Researcher: The target is human Cadherin-23, a cadherin domain with this sequence: HFFDTYLLISEDTPVGSSVTQLLAQDMDNDPLVFGVSGEEASRFFAVEPDTGVVWLRQPLDRETKSEFTVEFSVSDHQGVITRKVNIQVGDVNDNAPTF

The starting antibody Fv, with heavy (HC) and light (LC) chains each numbered sequentially, is: VH: QVQLVQSGAEVKKPGASVKVSCKASGYTFTNSSLNWMRQAPGQGLEWMGWIIPYAEFAKYADKFQGRVTFTLDTSISTAYMELSRLRSDDTAVYYCARLLRGTRTKDDYWGQGTLVTVSS VL: DVVMTQSPLSLPVTLGQPASISCRSSQSINPNQPLNLLHWYLQKPGQSPQLLIYKVSNRFSGVPDRFSGSGSGTDFTLKISRVEAEDVGVYYCMQIGVESATFGQGTKLEIK

Modeller: All structures and effects discussed here come from computation, not from experiment.

Researcher: What do HC E56D in CDR-H2 and LC E99Y in CDR-L3 do in the first round?

Modeller: They are predicted to improve binding, and this design becomes the template for further mutations. LC E99 rests against target P14, whereas the tyrosine also covers G16 and S17, plausibly because a broad ring suits this loop of small residues. HC E56 has no stable contact, and the aspartate only grazes target R57. Neither mutation can be credited alone.

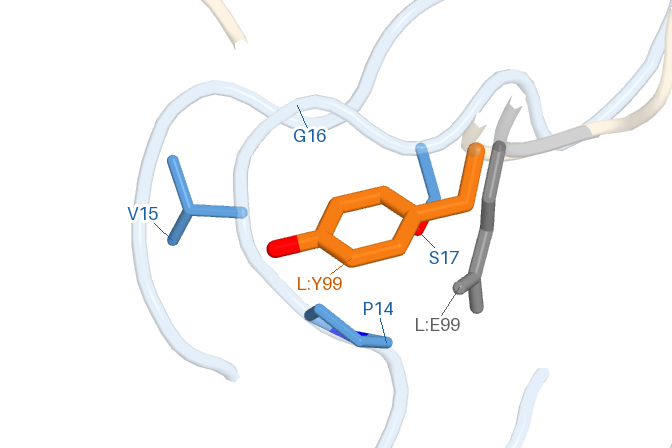
LC E99Y beside target P14, V15, G16 and S17, with the old side chain gray, the new one orange and target residues blue. Only one of the repeated predictions is pictured each time, with dashes for its possible hydrogen bonds; only those that persist from model to model count as bonds in the text.

Researcher: What about LC Q33H in CDR-L1 with LC V98Q in CDR-L3?

Modeller: That is expected to be a weaker binder, so the template stays. LC position 33 makes no lasting contact either way. LC Q98 keeps valine's backbone hydrogen bonding to target S18 and adds side-chain contact there. However, LC P34 loses target Q21 and LC Y99 loses target G16, which may outweigh the gain.

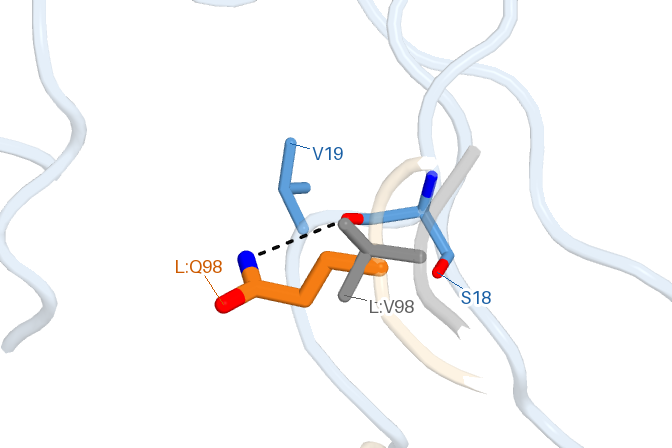
LC V98Q with target S18 and V19.

Researcher: And HC S32G in CDR-H1 with HC A55Y in CDR-H2?

Modeller: The pair is predicted to impair binding greatly. In the template, HC S32 brushes target E48 and D50, and the HC A55 backbone hydrogen-bonds to target R57. The variant cannot be placed reliably, so a loop loosened by glycine or crowded by tyrosine is only a guess.

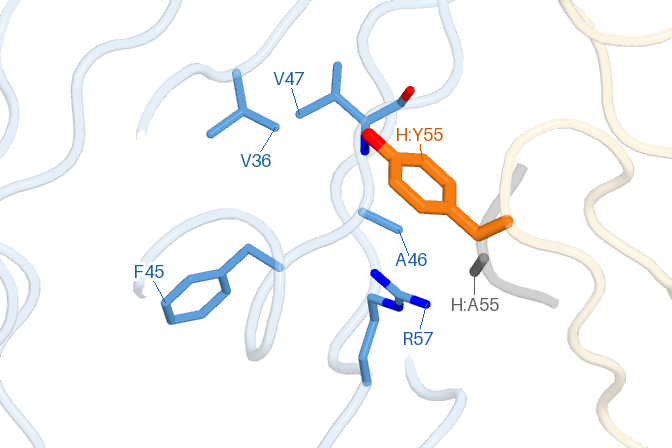
HC A55Y with target V36, F45, A46, V47 and R57.

Researcher: How does HC R98K in CDR-H3 fare with LC L35W in CDR-L1?

Modeller: A much weaker binder is expected. HC R98 forms a salt bridge with target D50, and LC L35 lies along target S18, V19 and T20. Lysine keeps the charge but has less reach, while tryptophan needs more room. Either could matter, but there is no trustworthy pose to show which.

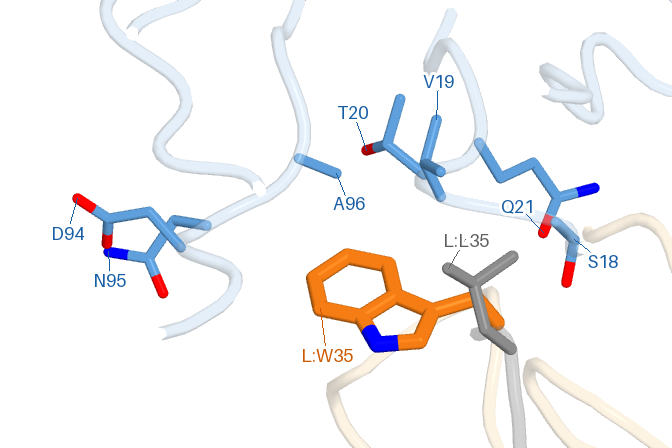
LC L35W with target S18 to Q21 and D94 to A96.

Researcher: Suppose HC R101K, in CDR-H3, is paired with LC L35I.

Modeller: This is predicted to impair binding severely. HC R101 lies against target W55 and hydrogen-bonds through its backbone to target Q21. Lysine lacks arginine's flat guanidinium group, and isoleucine branches closer to the backbone than leucine. Shape may therefore matter, although the variant's placement is too uncertain to tell.

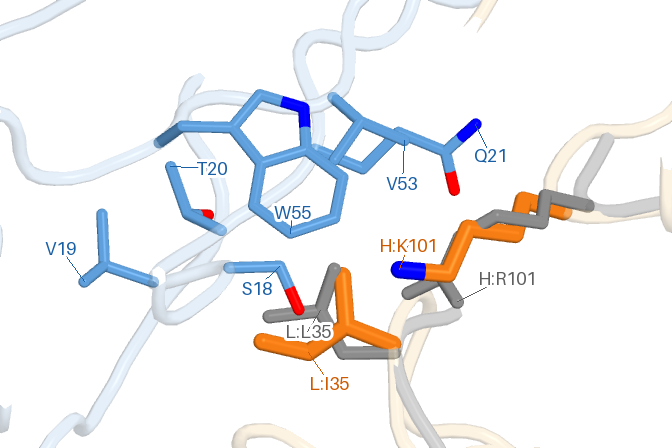
LC L35I and HC R101K with target S18 to Q21, V53 and W55.

Researcher: What comes of HC A55I with LC Y99I?

Modeller: The expected result is a weaker binder. HC I55 leans on target R57 but lacks alanine's backbone hydrogen bond to it. LC I99 keeps target G16 and S17 but no longer reaches P14. Either loss could contribute.

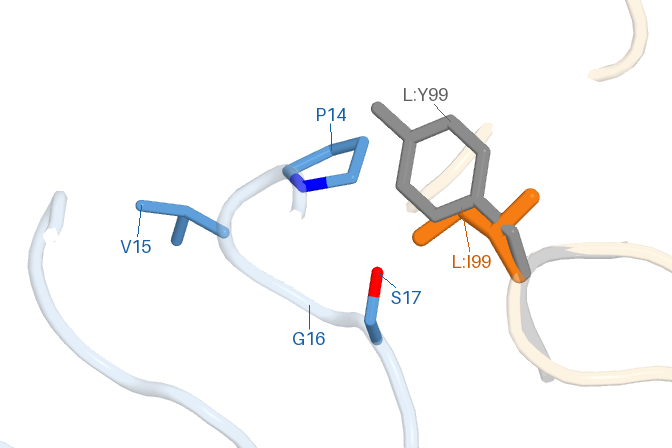
LC Y99I with target P14, V15, G16 and S17.

Researcher: And LC L35F alone?

Modeller: Predicted binding is essentially unchanged, so the template keeps leucine. The ring trades target S18, V19 and T20 for Q21 and L23, while other contacts come and go. These exchanges seem to balance.

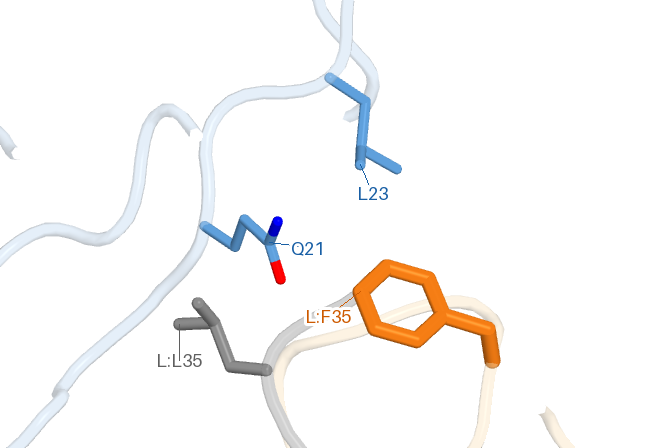
LC L35F with target Q21 and L23, the template overlaid on the variant's pose.

Researcher: What does HC S33T do in CDR-H1?

Modeller: It is predicted to improve binding and joins the template. The serine's backbone hydrogen-bonds to target E48, whereas threonine engages target D50 through both backbone and side chain. The pose shifts too: HC N31 moves from target P49 and D50 to V33, and HC I52 from target W55 to E48. The added methyl group apparently favors a different seating of the antibody while preserving a useful hydroxyl.

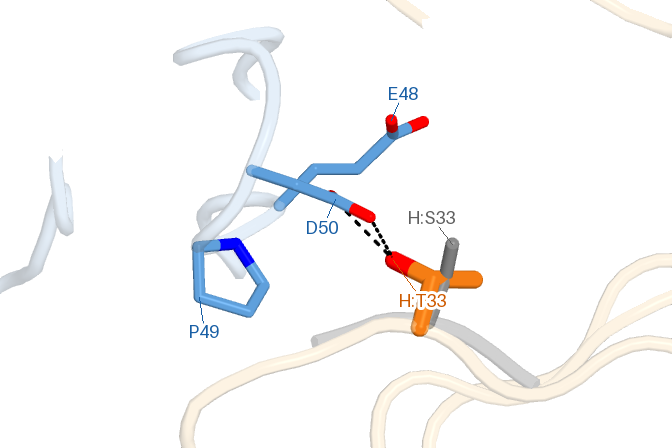
HC S33T with target E48, P49 and D50, the earlier binder overlaid on the variant's pose.

Researcher: On that template, what does HC R101G do?

Modeller: It is expected to give a far weaker binder. HC R101 now forms a salt bridge with target E48 and rests on T51. Glycine has no charge to offer and hardly reaches target T51. The pose moves, and HC T33 loses its side-chain bond to target D50, suggesting that the arginine helps hold the arrangement.

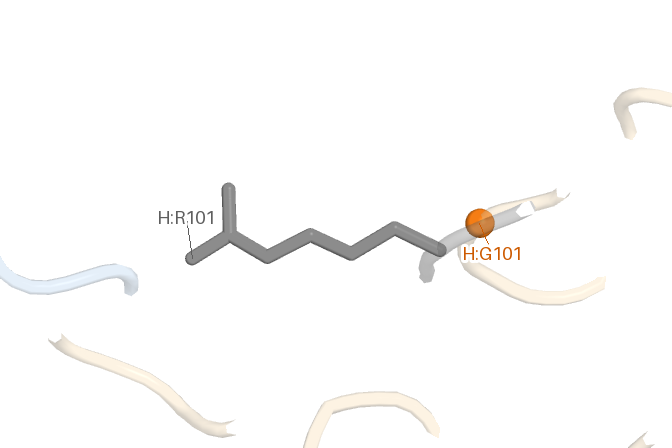
HC R101G, with the template overlaid on the variant's pose.

Researcher: How about reverting with HC D56E while adding LC V98W?

Modeller: Together they are predicted to impair binding sharply. HC E56 loses the aspartate's faint contact with target R57. LC V98 sits against target W55, but its replacement instead bonds through its backbone to target S18. The pose shifts and the HC T33 hydroxyl leaves target D50, perhaps because the bulky indole does not fit the template's orientation.

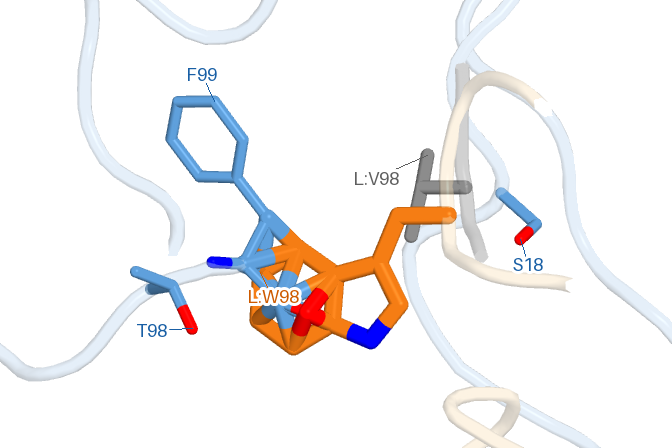
LC V98W with target S18, T98 and F99, the template overlaid on the variant's pose.

Researcher: What happens with HC T33A and, in CDR-H3, HC R104N?

Modeller: This variant is expected to be a weaker binder. Alanine has no hydroxyl for target D50, and its backbone bonds to target E48 in a shifted pose. HC R104 hydrogen-bonds to the target L32 backbone and lies against D50, whereas asparagine bonds to the backbones of target L22 and T51. Those contacts apparently do not compensate, though the mutations' effects cannot be separated.

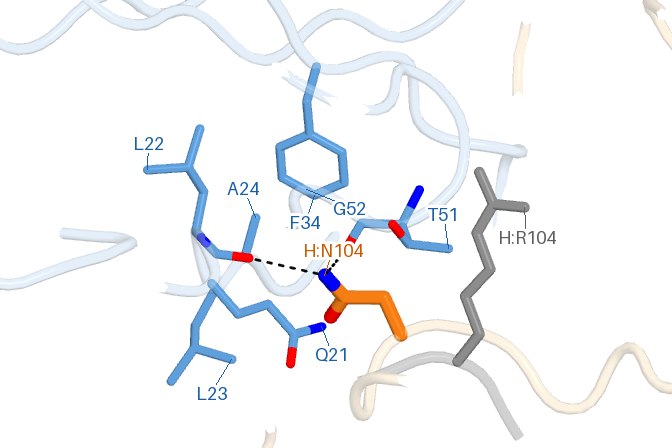
HC R104N with target Q21 to A24, F34, T51 and G52, the template overlaid on the variant's pose.

Researcher: And HC F57G in CDR-H2 with HC R101L?

Modeller: They are predicted to impair binding greatly. HC F57 spreads over target G16, A46, W55 and R57. Glycine removes that ring, and leucine cannot form a salt bridge with target E48. Both losses plausibly hurt, but no dependable pose emerges.

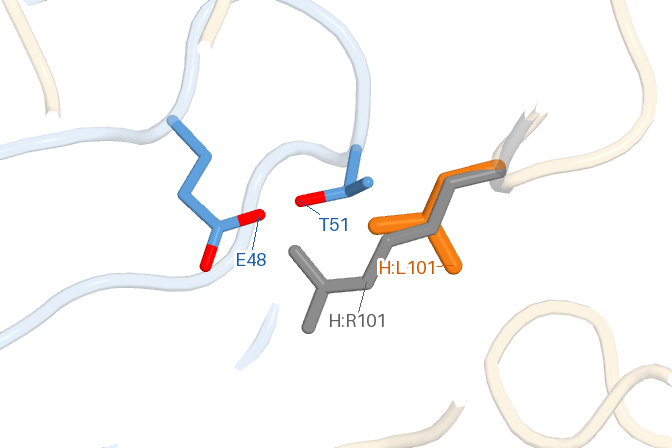
HC R101L with target E48 and T51, the variant overlaid on the template's pose.

Researcher: What if LC V98W comes with LC Y99N?

Modeller: The prediction is a much weaker binder. In this template, LC Y99 hydrogen-bonds to target S18 and, like LC V98, lies against target W55. After mutation the pose shifts, with the asparagine bonding to target S17 and the tryptophan's backbone to target S18. Neither covers target W55, which may be the cost.

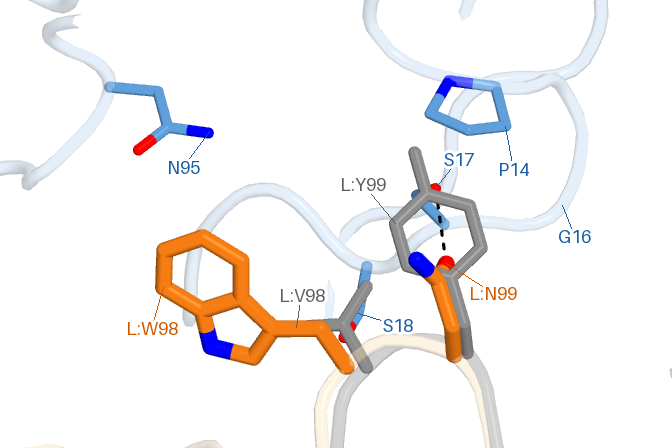
LC V98W and Y99N with target P14, G16, S17, S18 and N95, the template overlaid on the variant's pose.

Researcher: How does a round with HC K59Y, in CDR-H2, and LC Y99T turn out?

Modeller: It is predicted to impair binding heavily. HC K59 hydrogen-bonds to the target G16 backbone and lies along W55, while tyrosine only skims target V15 and G16. LC T99 contacts target S17 instead of S18 and W55, and the pose moves. Again, losing nonpolar contact with target W55 and the neighboring hydrogen bonds may explain it.

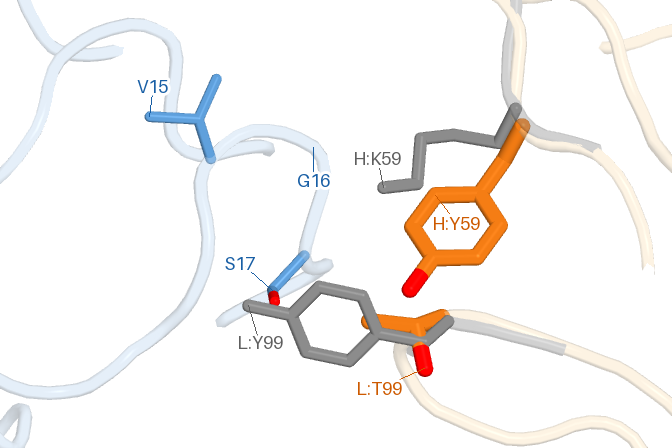
LC Y99T and HC K59Y with target V15, G16 and S17, the template overlaid on the variant's pose.

Researcher: What about HC N31D in CDR-H1 with HC Y54S in CDR-H2?

Modeller: This is expected to be a stronger binder, and it becomes the template. HC D31 rests on target V33 as the asparagine does. HC Y54 contacts target V36 and V47 and bonds to the latter's backbone, whereas serine only brushes target V47 and P49. HC A55 gains contact with target A46, but the contacts do not readily explain the improvement, or which mutation supplies it.

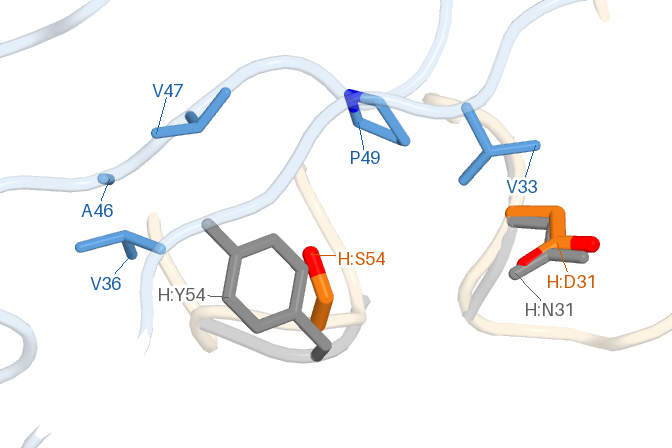
HC Y54S and N31D with target V33, V36, A46, V47 and P49.

Researcher: And HC T30F in CDR-H1 with HC A55W?

Modeller: That combination is predicted to impair binding. HC position 30 scarcely meets target P49 either way. HC W55 covers target A46, W55, L56 and R57 but loses alanine's backbone bond to target R57. HC T33 also loses its hydrogen bond to target D50, and HC D107 comes near that same acid, probably adding repulsion.

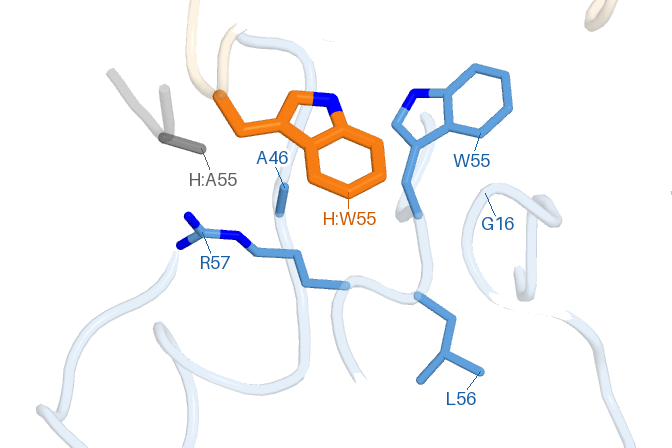
HC A55W with target G16, A46, W55, L56 and R57.

Researcher: What do HC T30I and, in CDR-H3, HC G102K give?

Modeller: A weaker binder is expected, so neither is kept. HC I30, like the threonine, only grazes target P49. HC G102 hardly reaches target T51, while lysine bonds to the backbones of target L32 and D50 and lies against D50 and T51. These added contacts leave the result unexplained; losing glycine's backbone freedom is one possibility.

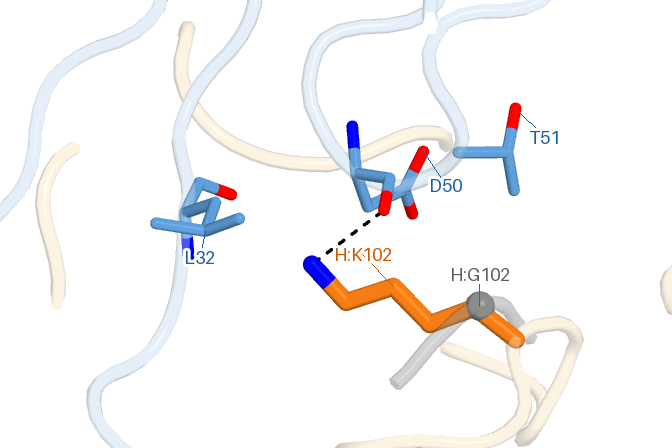
HC G102K with target L32, D50 and T51.

Researcher: Which design comes out best overall?

Modeller: The one carrying HC N31D, S33T, Y54S and E56D with LC E99Y. It is expected to be a far stronger binder than the starting antibody, and its interface is modelled with confidence. Its sequence is: VH: QVQLVQSGAEVKKPGASVKVSCKASGYTFTDSTLNWMRQAPGQGLEWMGWIIPSADFAKYADKFQGRVTFTLDTSISTAYMELSRLRSDDTAVYYCARLLRGTRTKDDYWGQGTLVTVSS VL: DVVMTQSPLSLPVTLGQPASISCRSSQSINPNQPLNLLHWYLQKPGQSPQLLIYKVSNRFSGVPDRFSGSGSGTDFTLKISRVEAEDVGVYYCMQIGVYSATFGQGTKLEIK

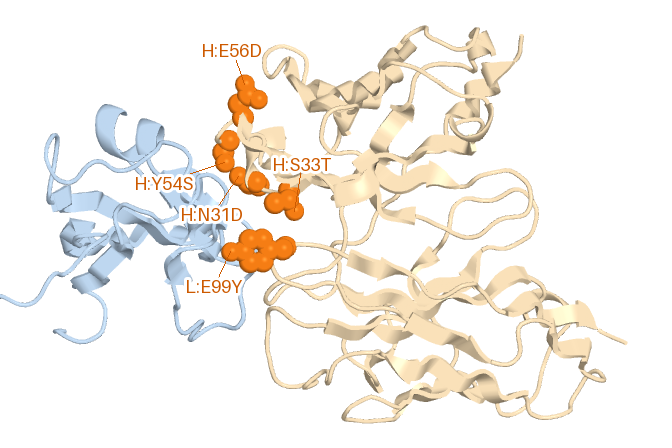
The final complex, with the target pale blue, the binder pale orange and side chains that differ from the start as orange spheres.

Researcher: So what does this target want from a binder?

Modeller: The predictions favor partners for its acidic residues: threonine at HC 33 to hydrogen-bond with target D50, and arginine at HC 101 to pair with target E48. Single mutations support both. They also favor surrounding target W55 with aromatic HC F57 and LC Y99, compact LC V98 and the long chain of HC K59, though that evidence comes from paired mutations.

Hydrophobic HC I52 and LC L35 add packing, with phenylalanine tolerated at LC 35, and HC R104 reaches the target L32 backbone. Small residues appear to suit HC 54 and 55, near target A46 and V47.

The predictions argue against enlarging HC A55 or LC V98, shrinking HC F57 or LC Y99, replacing HC R101, or bringing an acid near target D50. Extra contacts at one position seem to help little when they cost those already holding the interface together.